Substitutions in a nanobody designed against a Campylobacter BspA protein

The target was a BspA family leucine-rich repeat surface protein from Campylobacter, possibly just one domain of it. The site lay across its loops, which mix charged, polar and aromatic side chains.

Target sequence: MYSMFQGCHDFNQPLGDWDVRKVETMAGMFWGCESFNQNISKWNVGRVENMNSMFSRCYDFNQPLGDWDVRKVENMNSMFSSCKSFNQSLAKWDVKSVKSMRFMFHKCYVFNQDISKWDVRKDQYTENTFLDCPIDNSNKPKALQELSI

Starting nanobody (VHH): QVQLQESGGGLEQAGDSLRLSCAASGLTLDFRLMGWFRQAPGKEREFVAYIRVSSGRTYYTNSVKGRFTISRDNAKNTVYLQMNSLKPEDTAVYYCAREKASDNENDPYDAVYWGQGTQVTVSS

Co-folded model of the target and the binder:
Amino acid sequence: MYSMFQGCHDFNQPLGDWDVRKVETMAGMFWGCESFNQNISKWNVGRVENMNSMFSRCYDFNQPLGDWDVRKVENMNSMFSSCKSFNQSLAKWDVKSVKSMRFMFHKCYVFNQDISKWDVRKDQYTENTFLDCPIDNSNKPKALQELSI
Amino acid sequence: QVQLQESGGGLEQAGDSLRLSCAASGLTLDFRLMGWFRQAPGKEREFVAYIRVSSGRTYYTNSVKGRFTISRDNAKNTVYLQMNSLKPEDTAVYYCAREKASDNENDPYDAVYWGQGTQVTVSS
């Protein structure tokens, strides 16, 4: 499902009933879908390894994803970059397999959810994960919190 | 190049209203979002409101919902911010902003074009 709807600014068709159990990549799937805001919380993403830029520039997107099993995802770079409406809990996500989350919440102007329990390791690439994001420091993964010294 | 010109800032009392305008001139770009940010003394610039060019859908930060209204006049290439029920915490420099989405999926940086800012001061 690589880039399936990429650049379709007005795309907002119901997809909640899709069987995605065998999908291994969703990279760029909704990139630039400015109007996309369909409930996909029931998707079984348990085999997905790559979510790079999946919702980048989905200006309207604000659907619950907290129940997704993301344990196999290795790439979350820019996954929510420029999601101007996104503010859903991701607290239950297990990011143990993630190798890179660079720019993951870049320009998410309203995102402020508690992800402090995410186990973020030094061998993961995390540059600019929260650039231009109003998330409270205490809500960031502990390894990514700014020190007050 | 595009130039953004804010107007309408000033000194107001708590509970009053104020309307900001932002006119664009110069090179026409395919902007996706137009709106407003603000920067209070000693704080980082924060999002206030956007309007989506294609649909007219509006987006607000929580602290201004129900009090501020963003609108546009396409014939004048102008975006407005109507600020009602002003509070002292609304005191800030307000910046007009327009966002052009990058056409390159490998470039995570959308271009944001800024106005010079207009001061809004709300006394209690």

Residues are numbered sequentially along each chain, not by an antibody scheme. Every structure and binding outcome here was computed, not measured. Each candidate was built on and compared with the baseline, the best design up to that point.

1. E105F. The predicted call was no difference. In CDR3, Glu105 had hydrogen-bonded to the target's Gln6 and rested against Gln6 and Trp31. Phenylalanine gave up that bond and lay against target Trp31 and Ser53, so the added nonpolar surface may simply have offset the loss. The baseline stayed unchanged.

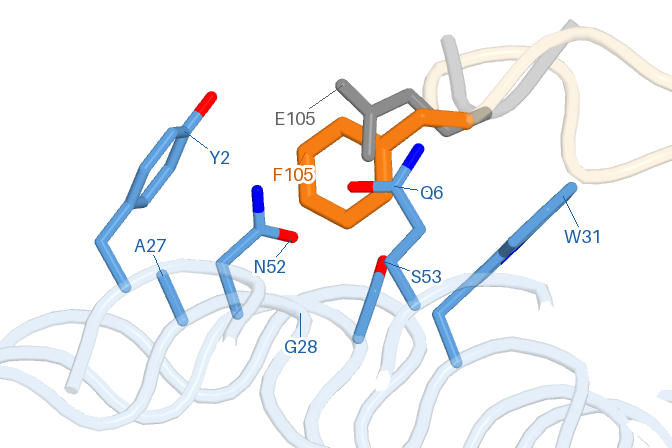
E105F near target Gln6, Trp31 and Ser53, with the old side chain gray, the new one orange and target residues blue. These views use one predicted model apiece and draw its polar contacts as dashes; a bond that most other predictions lack is treated as absent in the text.

2. After Y59V and E105F, the binder was predicted to hold the target more tightly than the baseline did. The binder's Tyr59, in CDR2, had leaned on the target's Tyr59 and hydrogen-bonded to its Asp60, whereas valine only grazed target Lys84, Ser85 and Val110. The binder's Tyr50 left target Tyr109 to contact Lys84 and bond to the backbone of target Tyr59. Phe105 covered target Gln6, Gly28, Trp31 and Ser53. Since E105F alone had been neutral, the likelier cause was Y59V, perhaps because a smaller side chain let CDR2 settle. Both substitutions entered the baseline.

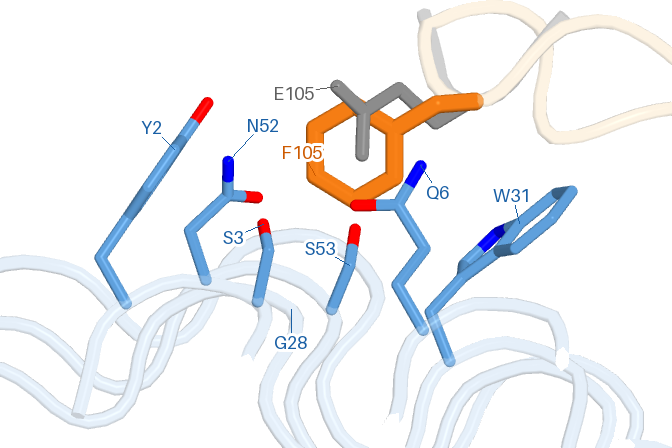
E105F beside target Gln6, Gly28, Trp31 and Ser53.

3. Under L33K, interaction with the target was predicted to be strongly disfavoured. Leu33, in CDR1, had sat against the target's Tyr59 and Lys84. The lysine variant could not be placed reliably, but putting a positive charge into a snug contact beside another lysine was a plausible problem. It was discarded.

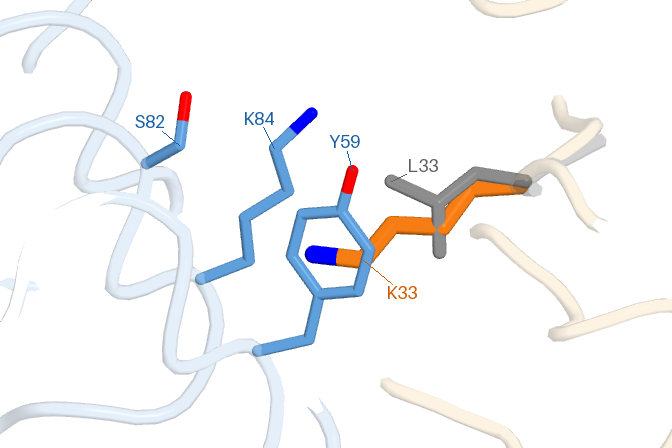
L33K laid onto the earlier design's pose, near target Tyr59, Ser82 and Lys84.

4. R52H appeared to improve modelled binding. Arg52, in CDR2, had formed salt bridges with the target's Glu34 and Asp60. Histidine hydrogen-bonded to the same acids while fitting against target Ser35 and Tyr59, and the binder's Ser55 gained a bond to Asp60. A compact ring may have suited this spot better than a long, flexible cation, despite the charge pairing arginine offered. R52H was carried forward.

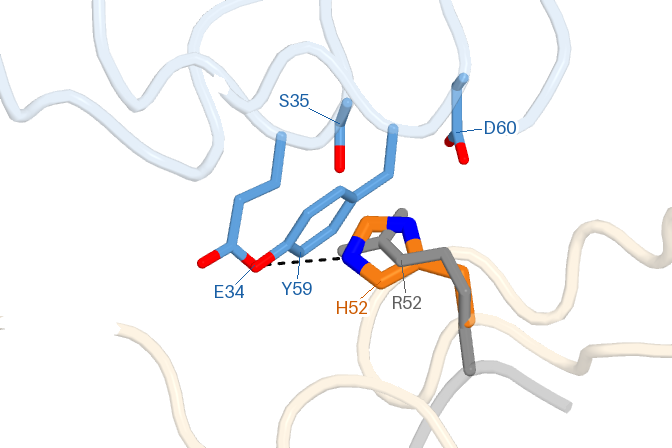
R52H among target Glu34, Ser35, Tyr59 and Asp60.

5. With F105Y and V112K in place, the target was predicted to be engaged about as well as by the baseline. Tyr105 kept phenylalanine's contacts with target Gln6, Gly28 and Trp31 and also reached Ser53. Val112, in CDR3, had only brushed the target's Lys107. Lysine there hydrogen-bonded to target Tyr109 but brought a like charge near Lys107, and those effects may have cancelled. Neither substitution was kept.

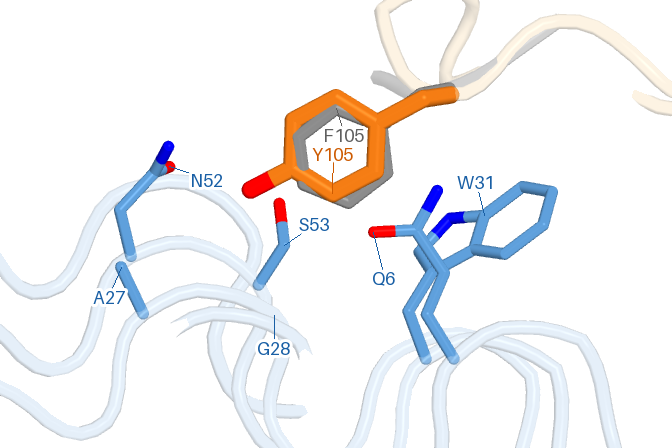
F105Y near target Gln6, Gly28, Trp31 and Ser53.

6. Y109W with V112D. The call was much worse predicted binding. The binder's Tyr109 and Val112, both in CDR3, had made only glancing contact with target Phe103 and Lys107, respectively. No trustworthy model of the new complex emerged. Tryptophan's bulk or aspartate's charge might have disturbed the loop, but the contacts could not show which, and both were dropped.

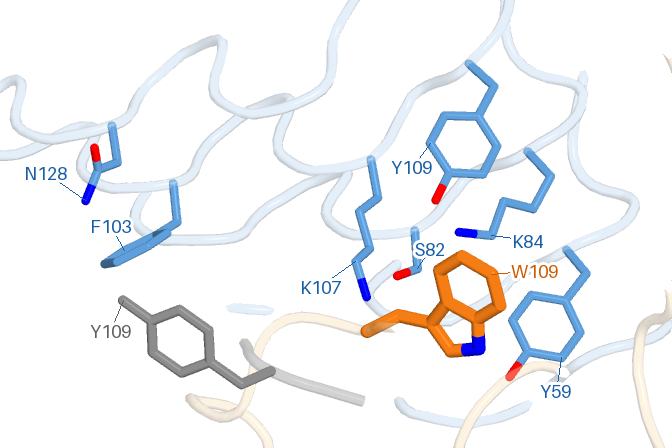
Y109W laid onto the earlier design's pose, near target Phe103, Lys107 and Tyr109.

7. After F105L, the modelled grip on the target was about as tight as the baseline's. Leucine still met target Gln6 and Trp31 but no longer reached Gly28, while the binder's Tyr109 picked up target His106. An aromatic ring seemed unnecessary at 105, though Phe105 remained in the baseline.

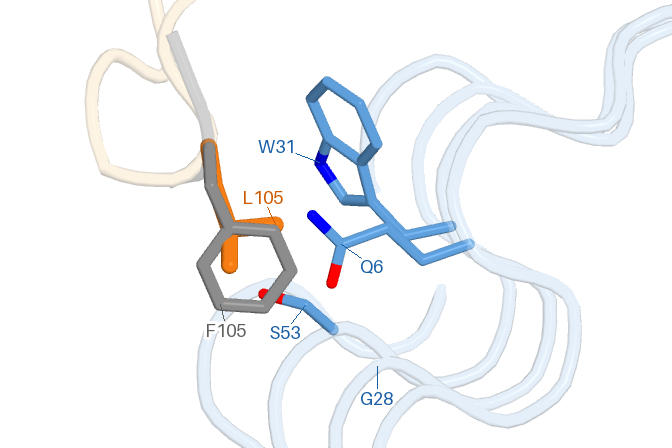
F105L beside target Gln6, Gly28, Trp31 and Ser53.

8. Under R57T, the prediction was that interaction with the target would be favoured. The binder's Arg57, in CDR2, had lain against target Asp60 and hydrogen-bonded to Ser85. Threonine lost the Ser85 bond but bonded directly to Asp60, joining the binder's His52 and Ser55 around that carboxylate. A short hydroxyl side chain has little flexibility to lose on binding, which may explain the gain. R57T joined the baseline.

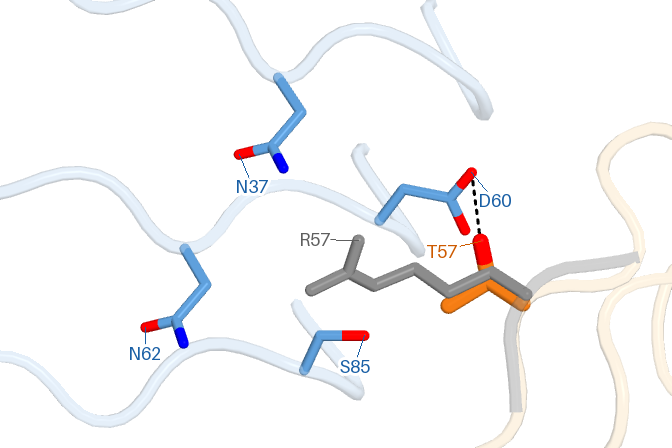
R57T near target Asp60 and Ser85.

9. S102T appeared to have no effect on computed binding. Ser102, in CDR3, had skimmed the target's Trp31 and Arg57, and threonine skimmed only Arg57, so the extra methyl group apparently found little to do. The binder's Tyr50 traded its hydrogen bonds to target Ser85 and the Tyr59 backbone for contact with target Tyr109, at no evident cost. Serine was retained.

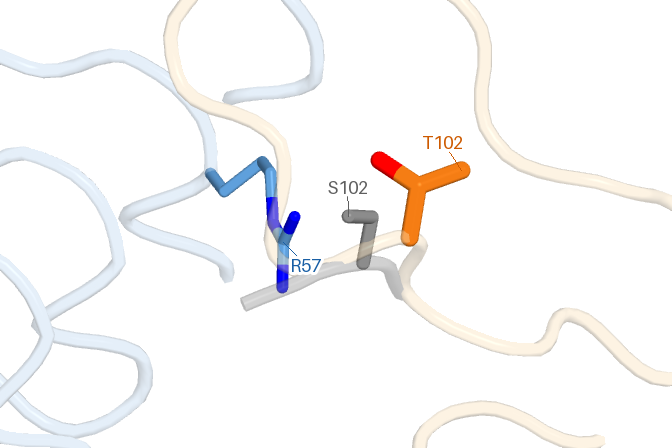
S102T next to target Arg57.

10. With H52R and S102T in place, predicted engagement of the target was far worse than the baseline's. Arg52 restored the salt bridges to target Glu34 and Asp60, and the Thr102 backbone bonded to target Arg57. However, the binder's Ser55 and Thr57 both lost their bonds to Asp60. S102T alone had been neutral, which pointed to arginine, probably because it disrupted the short donors around Asp60. The baseline stood.

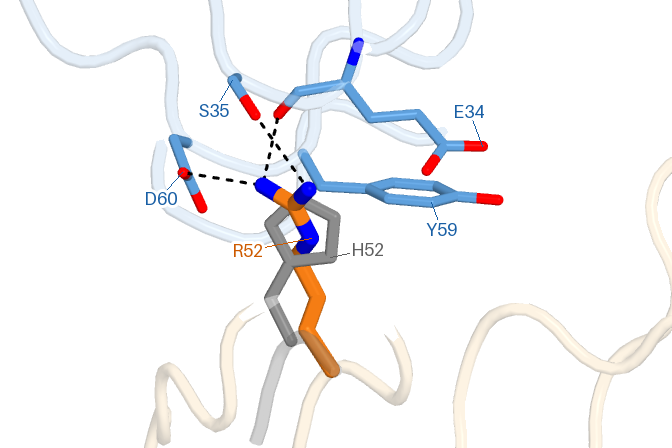
H52R among target Glu34, Ser35, Tyr59 and Asp60.

11. V59Y with N104D. The predicted call was far worse. The binder's Val59 had nestled against target Ser85 and Val110, while tyrosine reached instead to target Tyr59, Lys84 and Asp60. The binder's Phe47 lost Val110, and its Tyr50 lost its hydrogen bonds. In CDR3, Asp104 stayed as marginal to target Trp31 and Arg57 as asparagine had been. Position 59 was the stronger suspect, although this pair alone could not settle it. Neither was adopted.

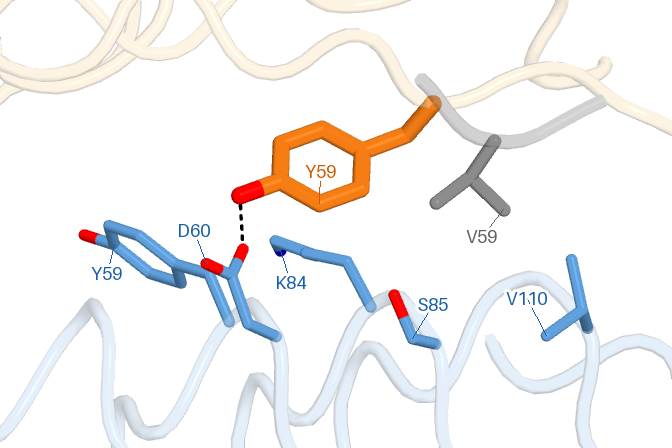
V59Y near target Tyr59, Asp60, Lys84, Ser85 and Val110.

12. After S54G and N104S, the binder was expected to hold on about as tightly as the baseline. Ser54, in CDR2, had just reached target Asp10 and Ser35, and glycine made no lasting contact. Ser104 kept a faint touch on target Trp31 but not Arg57. Both positions seemed too peripheral for trimming to matter, and the baseline was left alone.

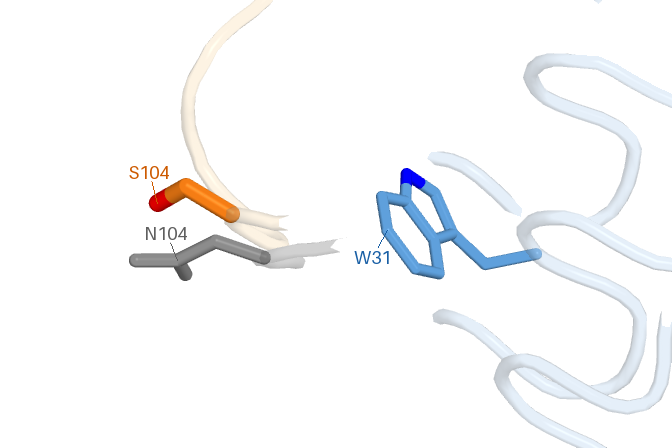
N104S next to target Trp31.

13. Under L33W and D107E, the modelled interaction was disfavoured. Trp33 met the same target residues as leucine had, Tyr59 and Lys84. In CDR3, Asp107 had bonded through its backbone to target Arg57, whereas Glu107 held no consistent contact. The binder's Glu99 also lost its bond to target Tyr109. Crowding at 33 or a shifted CDR3 could have been responsible, and both substitutions were set aside.

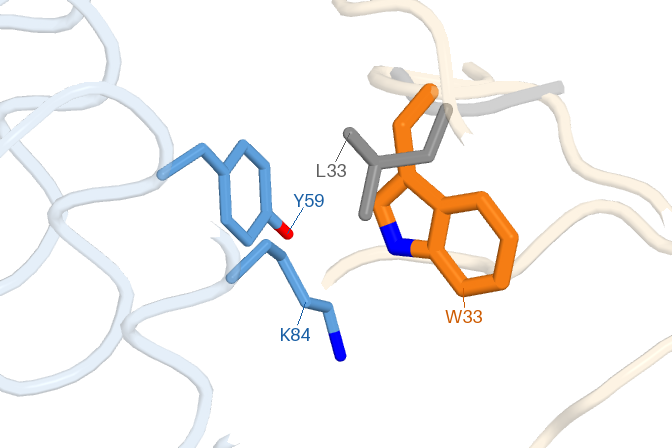
L33W against target Tyr59 and Lys84.

14. Y50S with V59A appeared to impair predicted binding. Tyr50, in CDR2, had lain along target Lys84 and bonded to Ser85 and the Tyr59 backbone, but serine made no stable contact. The binder's Ala59 only grazed target Lys84, Ser85 and Val110, where valine had fitted against the last two. Shrinking both probably left this patch underfilled, though their separate shares were unknown. The pair was rejected.

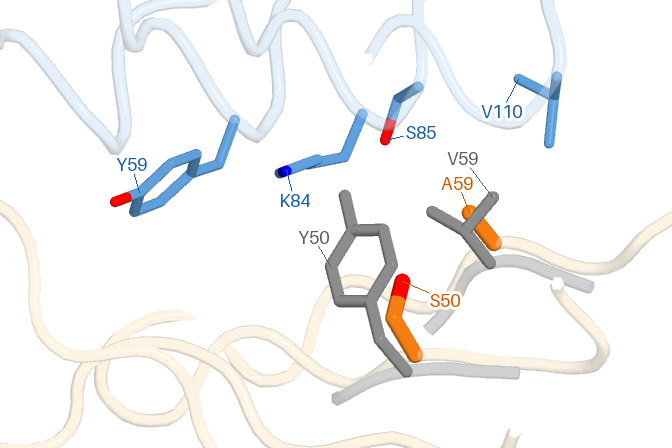
V59A and Y50S near target Tyr59, Lys84, Ser85 and Val110.

15. With F105L in place, now on the baseline containing Thr57, the target was predicted to be engaged about equally well. Leucine kept target Gln6 and Trp31 and gave up Gly28 and Ser53. The binder's Tyr50 again exchanged its hydrogen bonds for contact with target Tyr109, suggesting that those bonds were dispensable. Phe105 stayed.

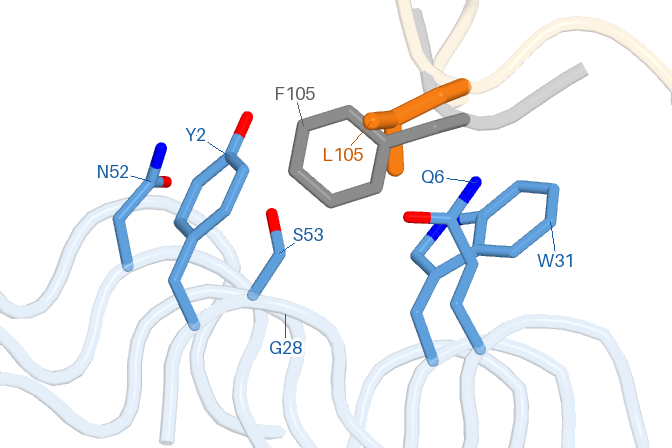
F105L near target Gln6, Gly28, Trp31 and Ser53.

16. V59Y. The call was far worse predicted binding. As in candidate 11, tyrosine left target Ser85 and Val110 for Tyr59, Lys84 and Asp60, and the binder's Phe47 lost Val110. A new salt bridge from the binder's Glu99 to target Lys107 did not compensate. This substitution was thus enough for a large drop without N104D. The contacts did not fully explain its size, but the bulky ring may have forced a poorer overall fit. Valine was kept.

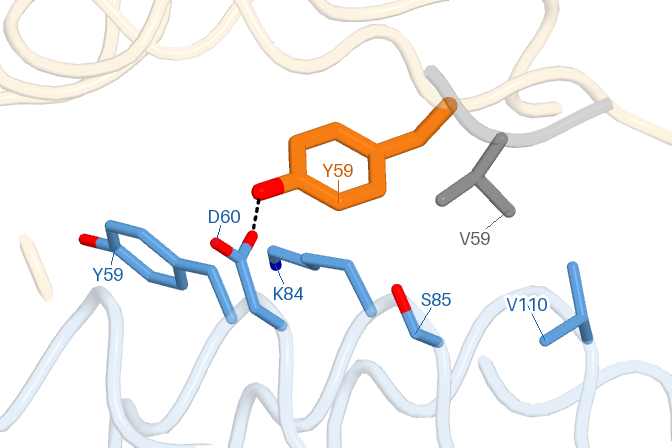
V59Y beside target Tyr59, Asp60, Lys84, Ser85 and Val110.

The best design carried R52H, R57T, Y59V and E105F. It was predicted to bind far better than the starting nanobody, with moderate confidence in the modelled interface.

Final sequence: QVQLQESGGGLEQAGDSLRLSCAASGLTLDFRLMGWFRQAPGKEREFVAYIHVSSGTTVYTNSVKGRFTISRDNAKNTVYLQMNSLKPEDTAVYYCAREKASDNFNDPYDAVYWGQGTQVTVSS

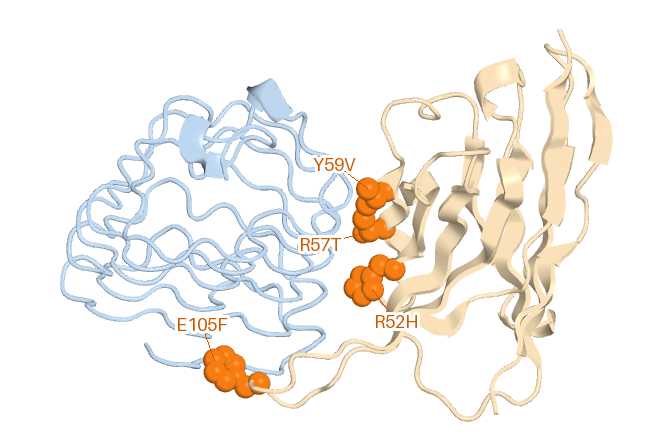
The whole final complex, with the target pale blue, the binder pale orange and side chains that differ from the start as orange spheres.

For this target, the predictions favoured compact hydrogen-bonding side chains around its Asp60: the binder's His52, Ser55 and Thr57, with His52 also reaching target Glu34. They favoured valine at binder position 59, against target Ser85 and Val110, and supported keeping Leu33 and Tyr50 beside target Tyr59 and Lys84. The binder's Phe37 and Phe47 covered target Tyr109, while its Arg32, Glu99 and Asp110 paired with target Glu34, Lys84 and Arg57, respectively, though none of these was varied. Position 105 accepted glutamate, phenylalanine, tyrosine or leucine, and 54, 102 and 104 tolerated the small changes that candidates 9 and 12 made.

In the binder, the predictions argued against lysine at 33, arginine at 52 or 57, and tyrosine at 59. They also disfavoured the pairs Y109W with V112D, L33W with D107E, and Y50S with V59A, without isolating either member. Around the target's acidic patch, a close fit appeared to count for more than an opposite charge.